Minibinder variants against UPF0122 protein TTE1463

The target is UPF0122 protein TTE1463 from Clostridia: MEDDFLFMTLLYDFYGALLTDKQREIFEMYYLNDYSLGEISEILDISRQGVYDALKRAEDSLEFYEEKLGLVKKHQEMMKKIEKIKECIKLIKEREKDEEILKIIEDMARELEELNP

The starting binder has the sequence: SRPLRAYEAAVREHDRVVARILAQIEGKPLGPIYRQQLERMSRHAHQIVREARAGPDAPAVQRELRLEYERLQRGIRRLRAFLDNLIREAAAQ

Co-folded model of the target and the binder:
Amino acid sequence: MEDDFLFMTLLYDFYGALLTDKQREIFEMYYLNDYSLGEISEILDISRQGVYDALKRAEDSLEFYEEKLGLVKKHQEMMKKIEKIKECIKLIKEREKDEEILKIIEDMARELEELNP
Amino acid sequence: SRPLRAYEAAVREHDRVVARILAQIEGKPLGPIYRQQLERMSRHAHQIVREARAGPDAPAVQRELRLEYERLQRGIRRLRAFLDNLIREAAAQ
Repeated sequence: MEDDFLFMTLLYDFYGALLTDKQREIFEMYYLNDYSLGEISEILDISRQGVYDALKRAEDSLEFYEEKLGLVKKHQEMMKKIEKIKECIKLIKEREKDEEILKIIEDMARELEELNP
Repeated sequence: SRPLRAYEAAVREHDRVVARILAQIEGKPLGPIYRQQLERMSRHAHQIVREARAGPDAPAVQRELRLEYERLQRGIRRLRAFLDNLIREAAAQ
């Protein structure tokens, strides 16, 4: 039912350090540990509306940071380019017979794998 | 205990859903990051099993496991919804 919850955890990996301590605590309980709003309200001794407001502010902040910084989008674009280059290297390796050129191609592949952890 | 066995069964179901998601995101640009998140969730659930097996089988521990079970079931429902979206997106392409 929460179709984009995993995307919120992705944003949290990139920007979670920019949230306040309170926002992080509530976000982690809800998104990473699957606590309900009611459970969070009881554990932290704040109103359910207060939990919802804090969670909403955390979500809005994470989305705002991606809107302004675009790190997820930039990472996705870089991974697409790396994948295309890997595919090209694979095709060249399949057709190349010269051992000296194959060694160069393997060095290039190794360098590219270091960029993609 | 019955609560521990129920939790262990839920962890196996969680792992099956995670495996299906990992298959759907294979080769996608953000796949490695999603894999990290899913593996972290799985490690958390397995840690709860390890702690429950190592600790006393007391009524308070059984109550905690029932709470963790309900949280894990919510997590499974969220992951199934995510998996369903992935399947729909793949079919639309």

All structures and outcomes here come from computed predictions, not from measurements.

With glycine in place of Gln37, the binder may well bind the target less avidly. In the starting binder, this helix 2 glutamine rests against target Thr9 and Leu10 and hydrogen-bonds to Asp13 and the Thr9 backbone. Glycine has no side chain to fill that space, and the variant cannot be placed reliably. The starting binder remains the template, the best design so far and the basis for each comparison.

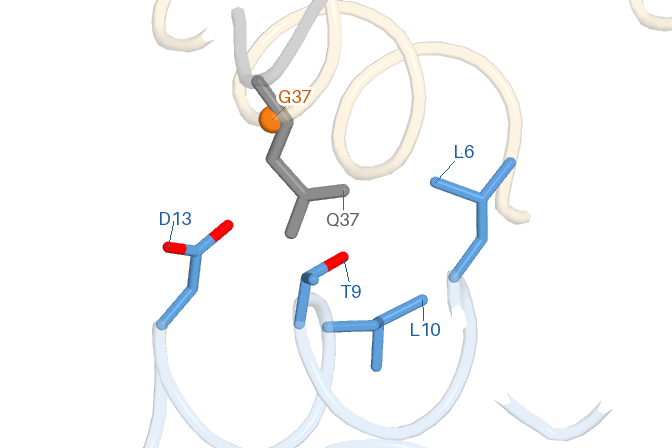
Glycine in place of binder Gln37, with the old side chain gray, the new residue orange, and target Leu6, Thr9, Leu10 and Asp13 blue. Dashes in these pictures mark polar contacts in a single prediction; the text goes by what most predictions agree on, which may be fewer bonds.

There is reason to expect that threonine in place of Ile33 makes binding neither stronger nor weaker. From helix 2, isoleucine touches target Leu10, Phe14 and His75, while the smaller threonine reaches only Leu10. The Phe14 and His75 contacts therefore seem to add little. The template keeps isoleucine.

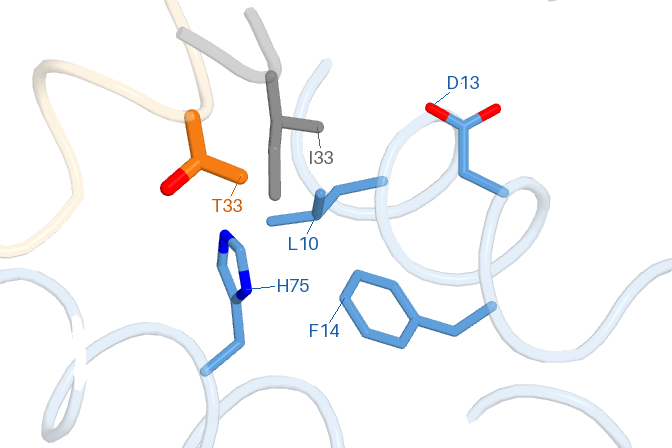
Threonine in place of binder Ile33, with target Leu10, Asp13, Phe14 and His75.

Modelled with the target, the design with glutamate in place of Arg77 is seemingly no different as a binder. Neither side chain makes a lasting target contact from this helix 3 position, which probably explains why reversing the charge is tolerated. The mutation is not carried forward.

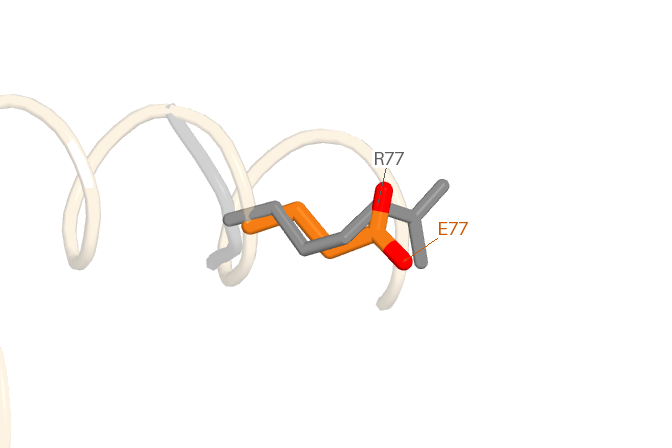
Glutamate in place of binder Arg77, with no target residue near enough to draw.

With histidine in place of Arg74, predicted binding is far weaker. This helix 3 arginine lies against target Asp34 and Ser36, hydrogen-bonds to the Asp34 backbone and forms a salt bridge with Glu39. Histidine, shorter and mostly uncharged, probably cannot span these partners, and no dependable binding arrangement emerges. Arg74 stays.

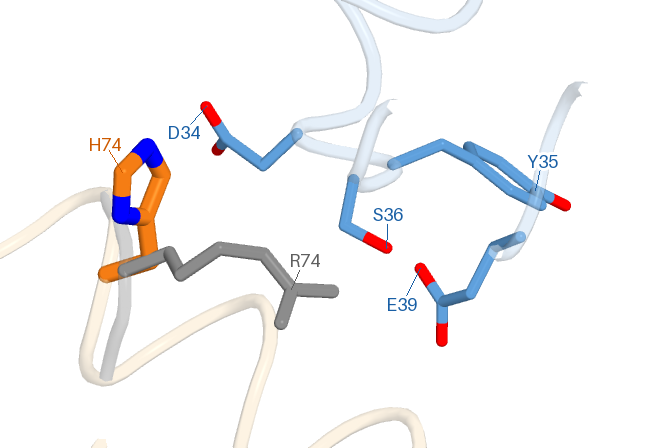
Histidine in place of binder Arg74, with target Asp34, Tyr35, Ser36 and Glu39.

Histidine in place of Gly75 can be expected to weaken binding. The helix 3 glycine only grazes target Asp34, whereas histidine meets Phe5 and Asp34 and hydrogen-bonds to the latter. Elsewhere, however, binder Arg40 loses its salt bridge to target Asp13. The added bulk may shift the binder enough to cancel the local gain, and the template is unchanged.

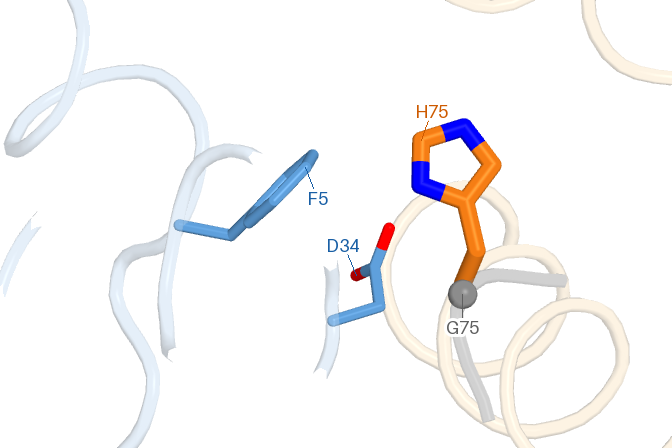
Histidine in place of binder Gly75, with target Phe5 and Asp34.

The design with alanine in place of Arg71 is, as modelled, a far weaker binder. The arginine extends from helix 3 across target Asp34 and Tyr35 and pairs with the charge of Glu39. Alanine offers neither that reach nor a positive charge, a likely reason the binder's placement becomes uncertain. The mutation is dropped.

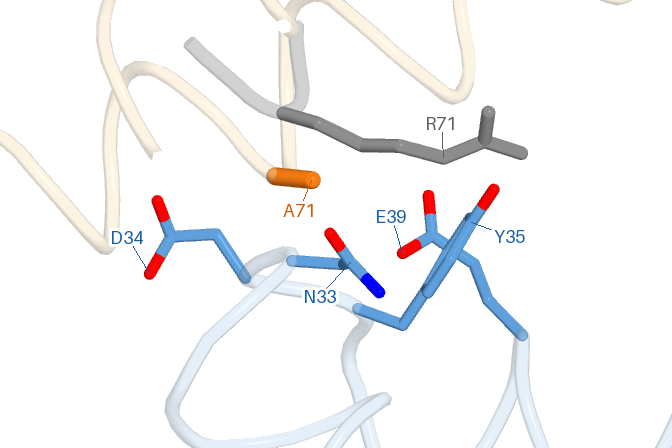
Alanine in place of binder Arg71, with target Asn33, Asp34, Tyr35 and Glu39.

With isoleucine in place of Leu38, the binder is predicted to hold the target much as before. Leucine on helix 2 just brushes target Leu6, and isoleucine sits more fully against it. Meanwhile, target Asp13 loses its hydrogen bond to binder Gln37 and its salt bridge to binder Arg40. These changes may offset each other, and the template keeps leucine.

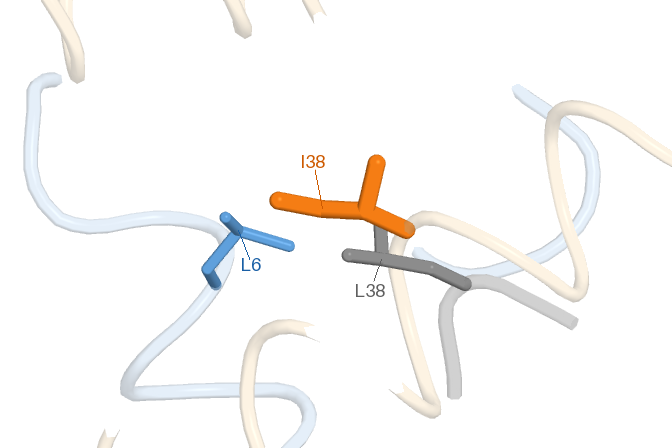
Isoleucine in place of binder Leu38, with target Leu6.

There is reason to expect that aspartate in place of Arg78 makes binding much weaker. This helix 3 arginine forms salt bridges with target Glu2 and Asp34, leans on Phe5 and Tyr30, and hydrogen-bonds to both the backbone and side chain of Tyr30. A short, negative aspartate would forfeit that network and probably repel the acidic partners. The variant has no convincing fit, so Arg78 stays.

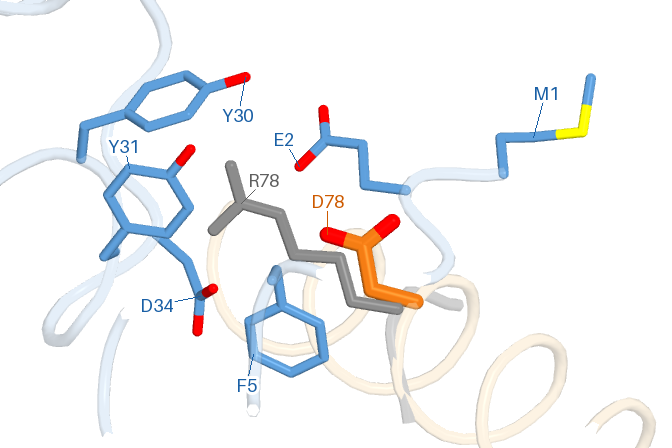
Aspartate in place of binder Arg78, overlaid on the template's pose, with target Glu2, Phe5, Tyr30 and Asp34.

The design with tyrosine in place of Leu38 appears in modelling to be a far weaker binder. Leucine's contact with target Leu6 is marginal, so its loss hardly explains why the variant cannot be positioned with confidence. Since isoleucine is tolerated, the site may simply lack room for a large ring with a polar tip. The template is unchanged.

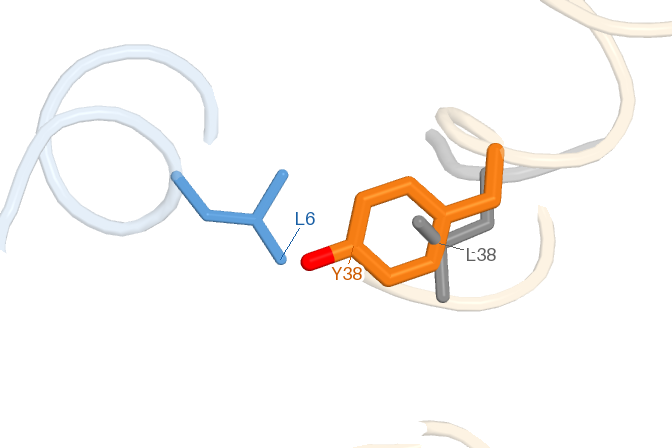
Tyrosine in place of binder Leu38, overlaid on the template's pose, with target Leu6.

With arginine in place of His44, the prediction is that the binder may well bind more avidly. Histidine on helix 2 scarcely reaches target Asn33, while arginine lies against it and forms a hydrogen bond. A longer, flexible hydrogen-bond donor seems to close the gap to this target loop. This design becomes the template.

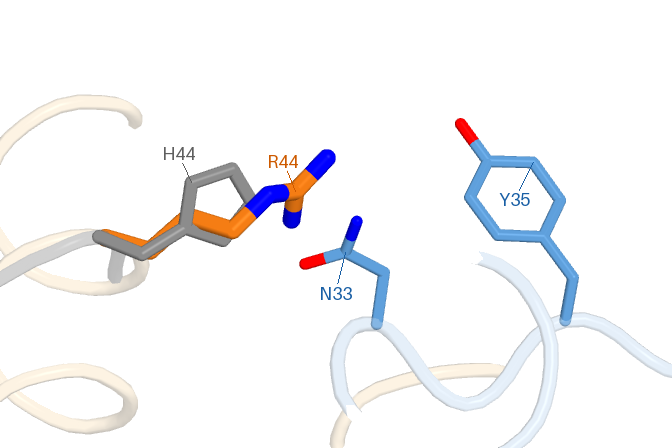
Arginine in place of binder His44, with target Asn33 and Tyr35.

Tryptophan in place of Arg71 is expected to make binding weaker. Arginine's contacts with target Asp34, Tyr35 and Glu39 disappear, and the binder docks differently. Tryptophan hydrogen-bonds to target Tyr30 and sits among Tyr30, Leu37, Tyr52, Leu55, Lys56 and Glu59. Extensive as they look, these contacts apparently do not make up for the original arrangement and its salt bridge. Arg71 stays.

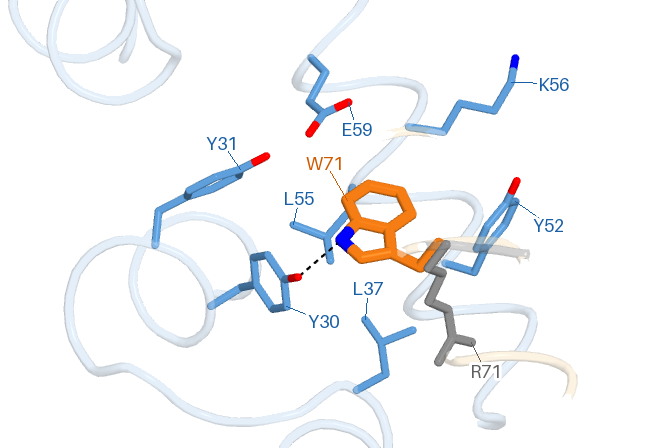
Tryptophan in place of binder Arg71, with the template overlaid on the new pose beside target Tyr30, Leu37, Tyr52, Leu55, Lys56 and Glu59.

Modelled in complex, the design with glycine in place of Arg74 seems a much weaker binder. Glycine cannot supply the salt bridge to target Glu39 or the side-chain contacts with Ser36 and the Asp34 backbone, and it may also loosen helix 3. As with histidine, no reliable placement results, suggesting a need for arginine's length and charge. The mutation is set aside.

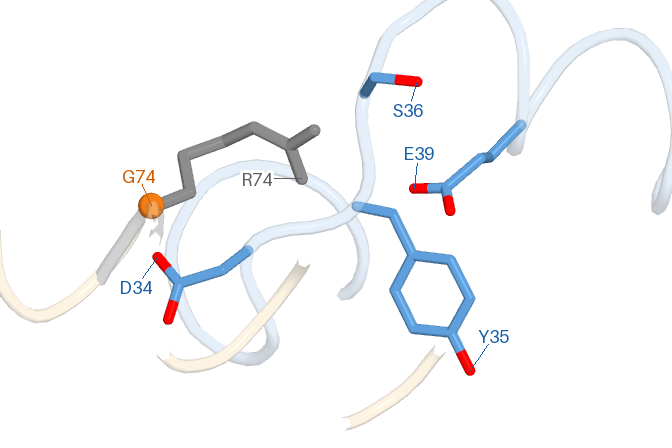
Glycine in place of binder Arg74, overlaid on the template's pose, with target Asp34, Tyr35, Ser36 and Glu39.

With threonine in place of Arg44, the binder is predicted to bind far less avidly. Arginine touches and hydrogen-bonds to target Asn33, but threonine makes no consistent target contact. Although it can form hydrogen bonds, it is probably too short here, and its branched side chain is less suited to a helix. The template keeps Arg44.

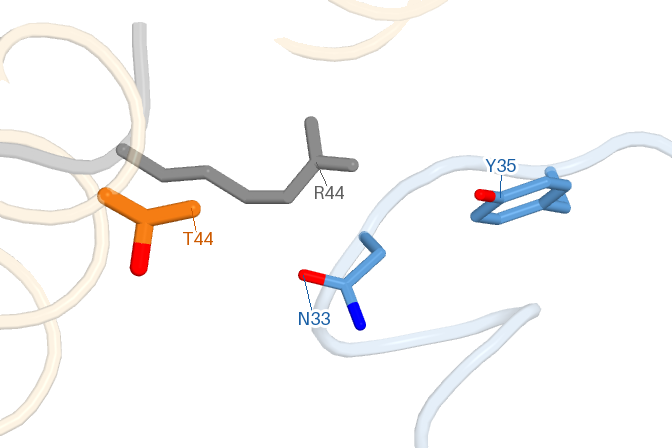
Threonine in place of binder Arg44, with target Asn33 and Tyr35.

There is reason to expect that tyrosine in place of Leu79 weakens binding greatly. The helix 3 leucine makes a nonpolar contact with target Leu6, whereas the tyrosine variant yields no well-defined complex. As at binder position 38, a bulky ring bearing a hydroxyl may fit poorly near Leu6. Leucine is retained.

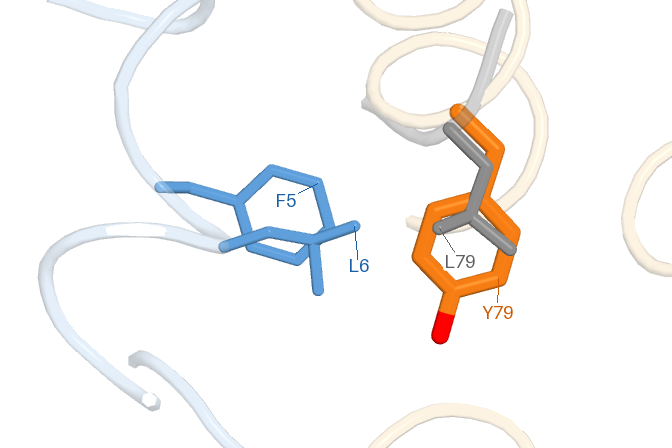
Tyrosine in place of binder Leu79, overlaid on the template's pose, with target Phe5 and Leu6.

The design with glutamine in place of Arg40 is seemingly a weaker binder when modelled. This helix 2 arginine pairs with target Asp13 in the starting binder, but in the current template it only skims target Leu32. Glutamine holds no regular contact, and binder Arg44 no longer packs against target Asn33. The effect may be indirect, though the contacts explain it only partly. Arg40 stays.

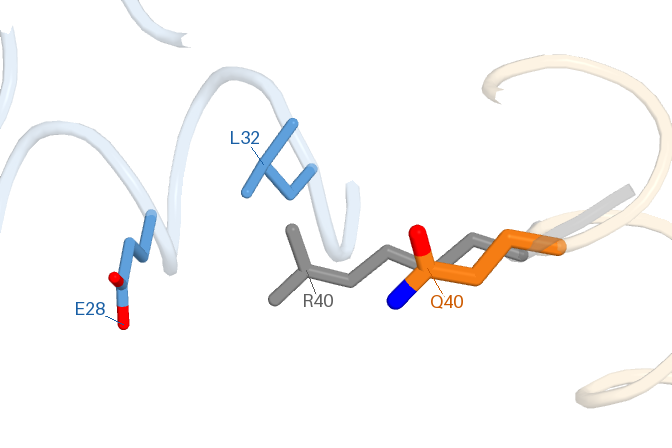
Glutamine in place of binder Arg40, with target Glu28 and Leu32.

With arginine in place of Met41, the binder is predicted to bind more avidly. Methionine on helix 2 touches only target Phe5. Arginine preserves that contact while adding hydrogen bonds to the backbone of target Tyr31 and Leu32 and a salt bridge with Asp34. Its hydrocarbon stem plausibly stands in for methionine while its charged tip engages the nearby oxygens. This design, carrying Arg41 and Arg44, becomes the template.

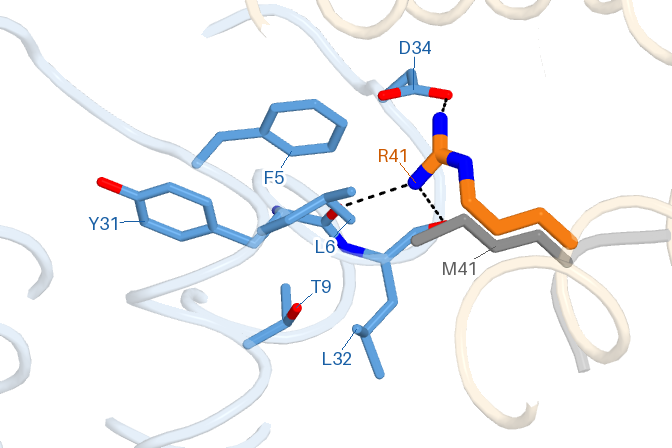
Arginine in place of binder Met41, with target Phe5, Tyr31, Leu32 and Asp34.

Isoleucine in place of Gln37 can be expected to strengthen binding. In this template, glutamine touches target Thr9 and hydrogen-bonds to its backbone and side chain, as well as to Asp13. Isoleucine gives up those bonds and settles against Thr9 and Leu10. Taken with the glycine result, this suggests that filling the space with nonpolar bulk matters more than hydrogen bonding. Ile37 joins the template.

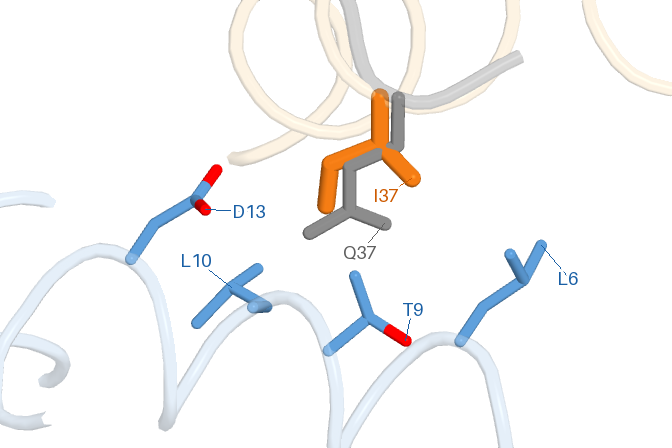
Isoleucine in place of binder Gln37, with target Leu6, Thr9, Leu10 and Asp13.

The design with methionine in place of Arg71 is, as modelled, a weaker binder. Here arginine lies along target Asp34 and Tyr35, hydrogen-bonds to Tyr35 and forms a salt bridge with Glu39. With methionine the binder sits differently, and the new side chain meets target Tyr30, Tyr52 and Leu55. Length without a charged tip seems insufficient to hold the original arrangement. The mutation is not kept.

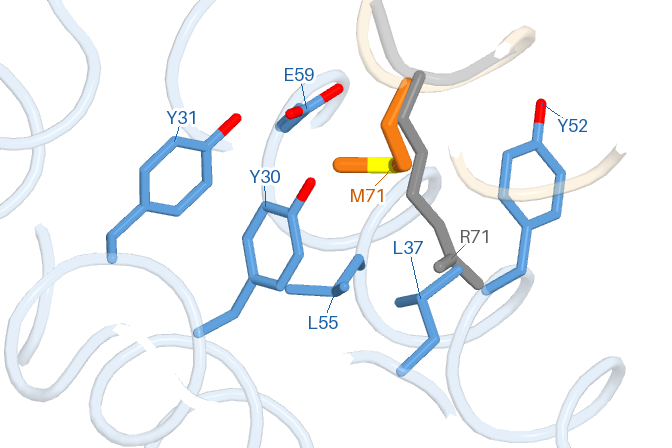
Methionine in place of binder Arg71, with the template overlaid on the new pose beside target Tyr30, Tyr52 and Leu55.

The best design overall has isoleucine in place of Gln37, arginine in place of Met41 and arginine in place of His44. Its predicted binding is far better than the starting binder's, and its interface is modelled with confidence.

Its sequence is: SRPLRAYEAAVREHDRVVARILAQIEGKPLGPIYRQILERRSRRAHQIVREARAGPDAPAVQRELRLEYERLQRGIRRLRAFLDNLIREAAAQ

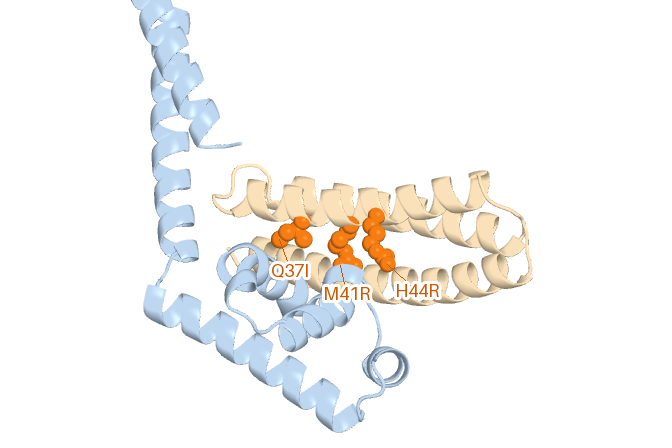
The whole final complex, with the target pale blue, the binder pale orange, and binder Ile37, Arg41 and Arg44 as orange spheres.

The predictions favor long, positively charged side chains around the target's loop from Asn33 to Ser36 and the nearby Glu39. Binder Arg71 and Arg74 pair with target Glu39, binder Arg41 and Arg78 pair with target Asp34, and binder Arg44 reaches target Asn33. Arginine seems to suit this region because it combines charge, hydrogen bonding and packing. Every alternative examined at these positions ranks lower. Binder Arg40, which pairs with target Asp13 in the final model, is likewise preferred to glutamine.

Along the target helix bearing Phe5, Leu6, Thr9 and Leu10, the predictions favor medium-sized nonpolar side chains: isoleucine at binder position 37, leucine or isoleucine at 38, and leucine at 79. Binder Pro29, Leu30, Tyr34 and Phe82 extend the contact surface but are untested, while position 33 tolerates threonine and position 77 tolerates glutamate. On the binder, the predictions argue against shortening, neutralizing or reversing the charge of the interface arginines, and against glycine at 37, histidine at 75, and tyrosine at 38 or 79.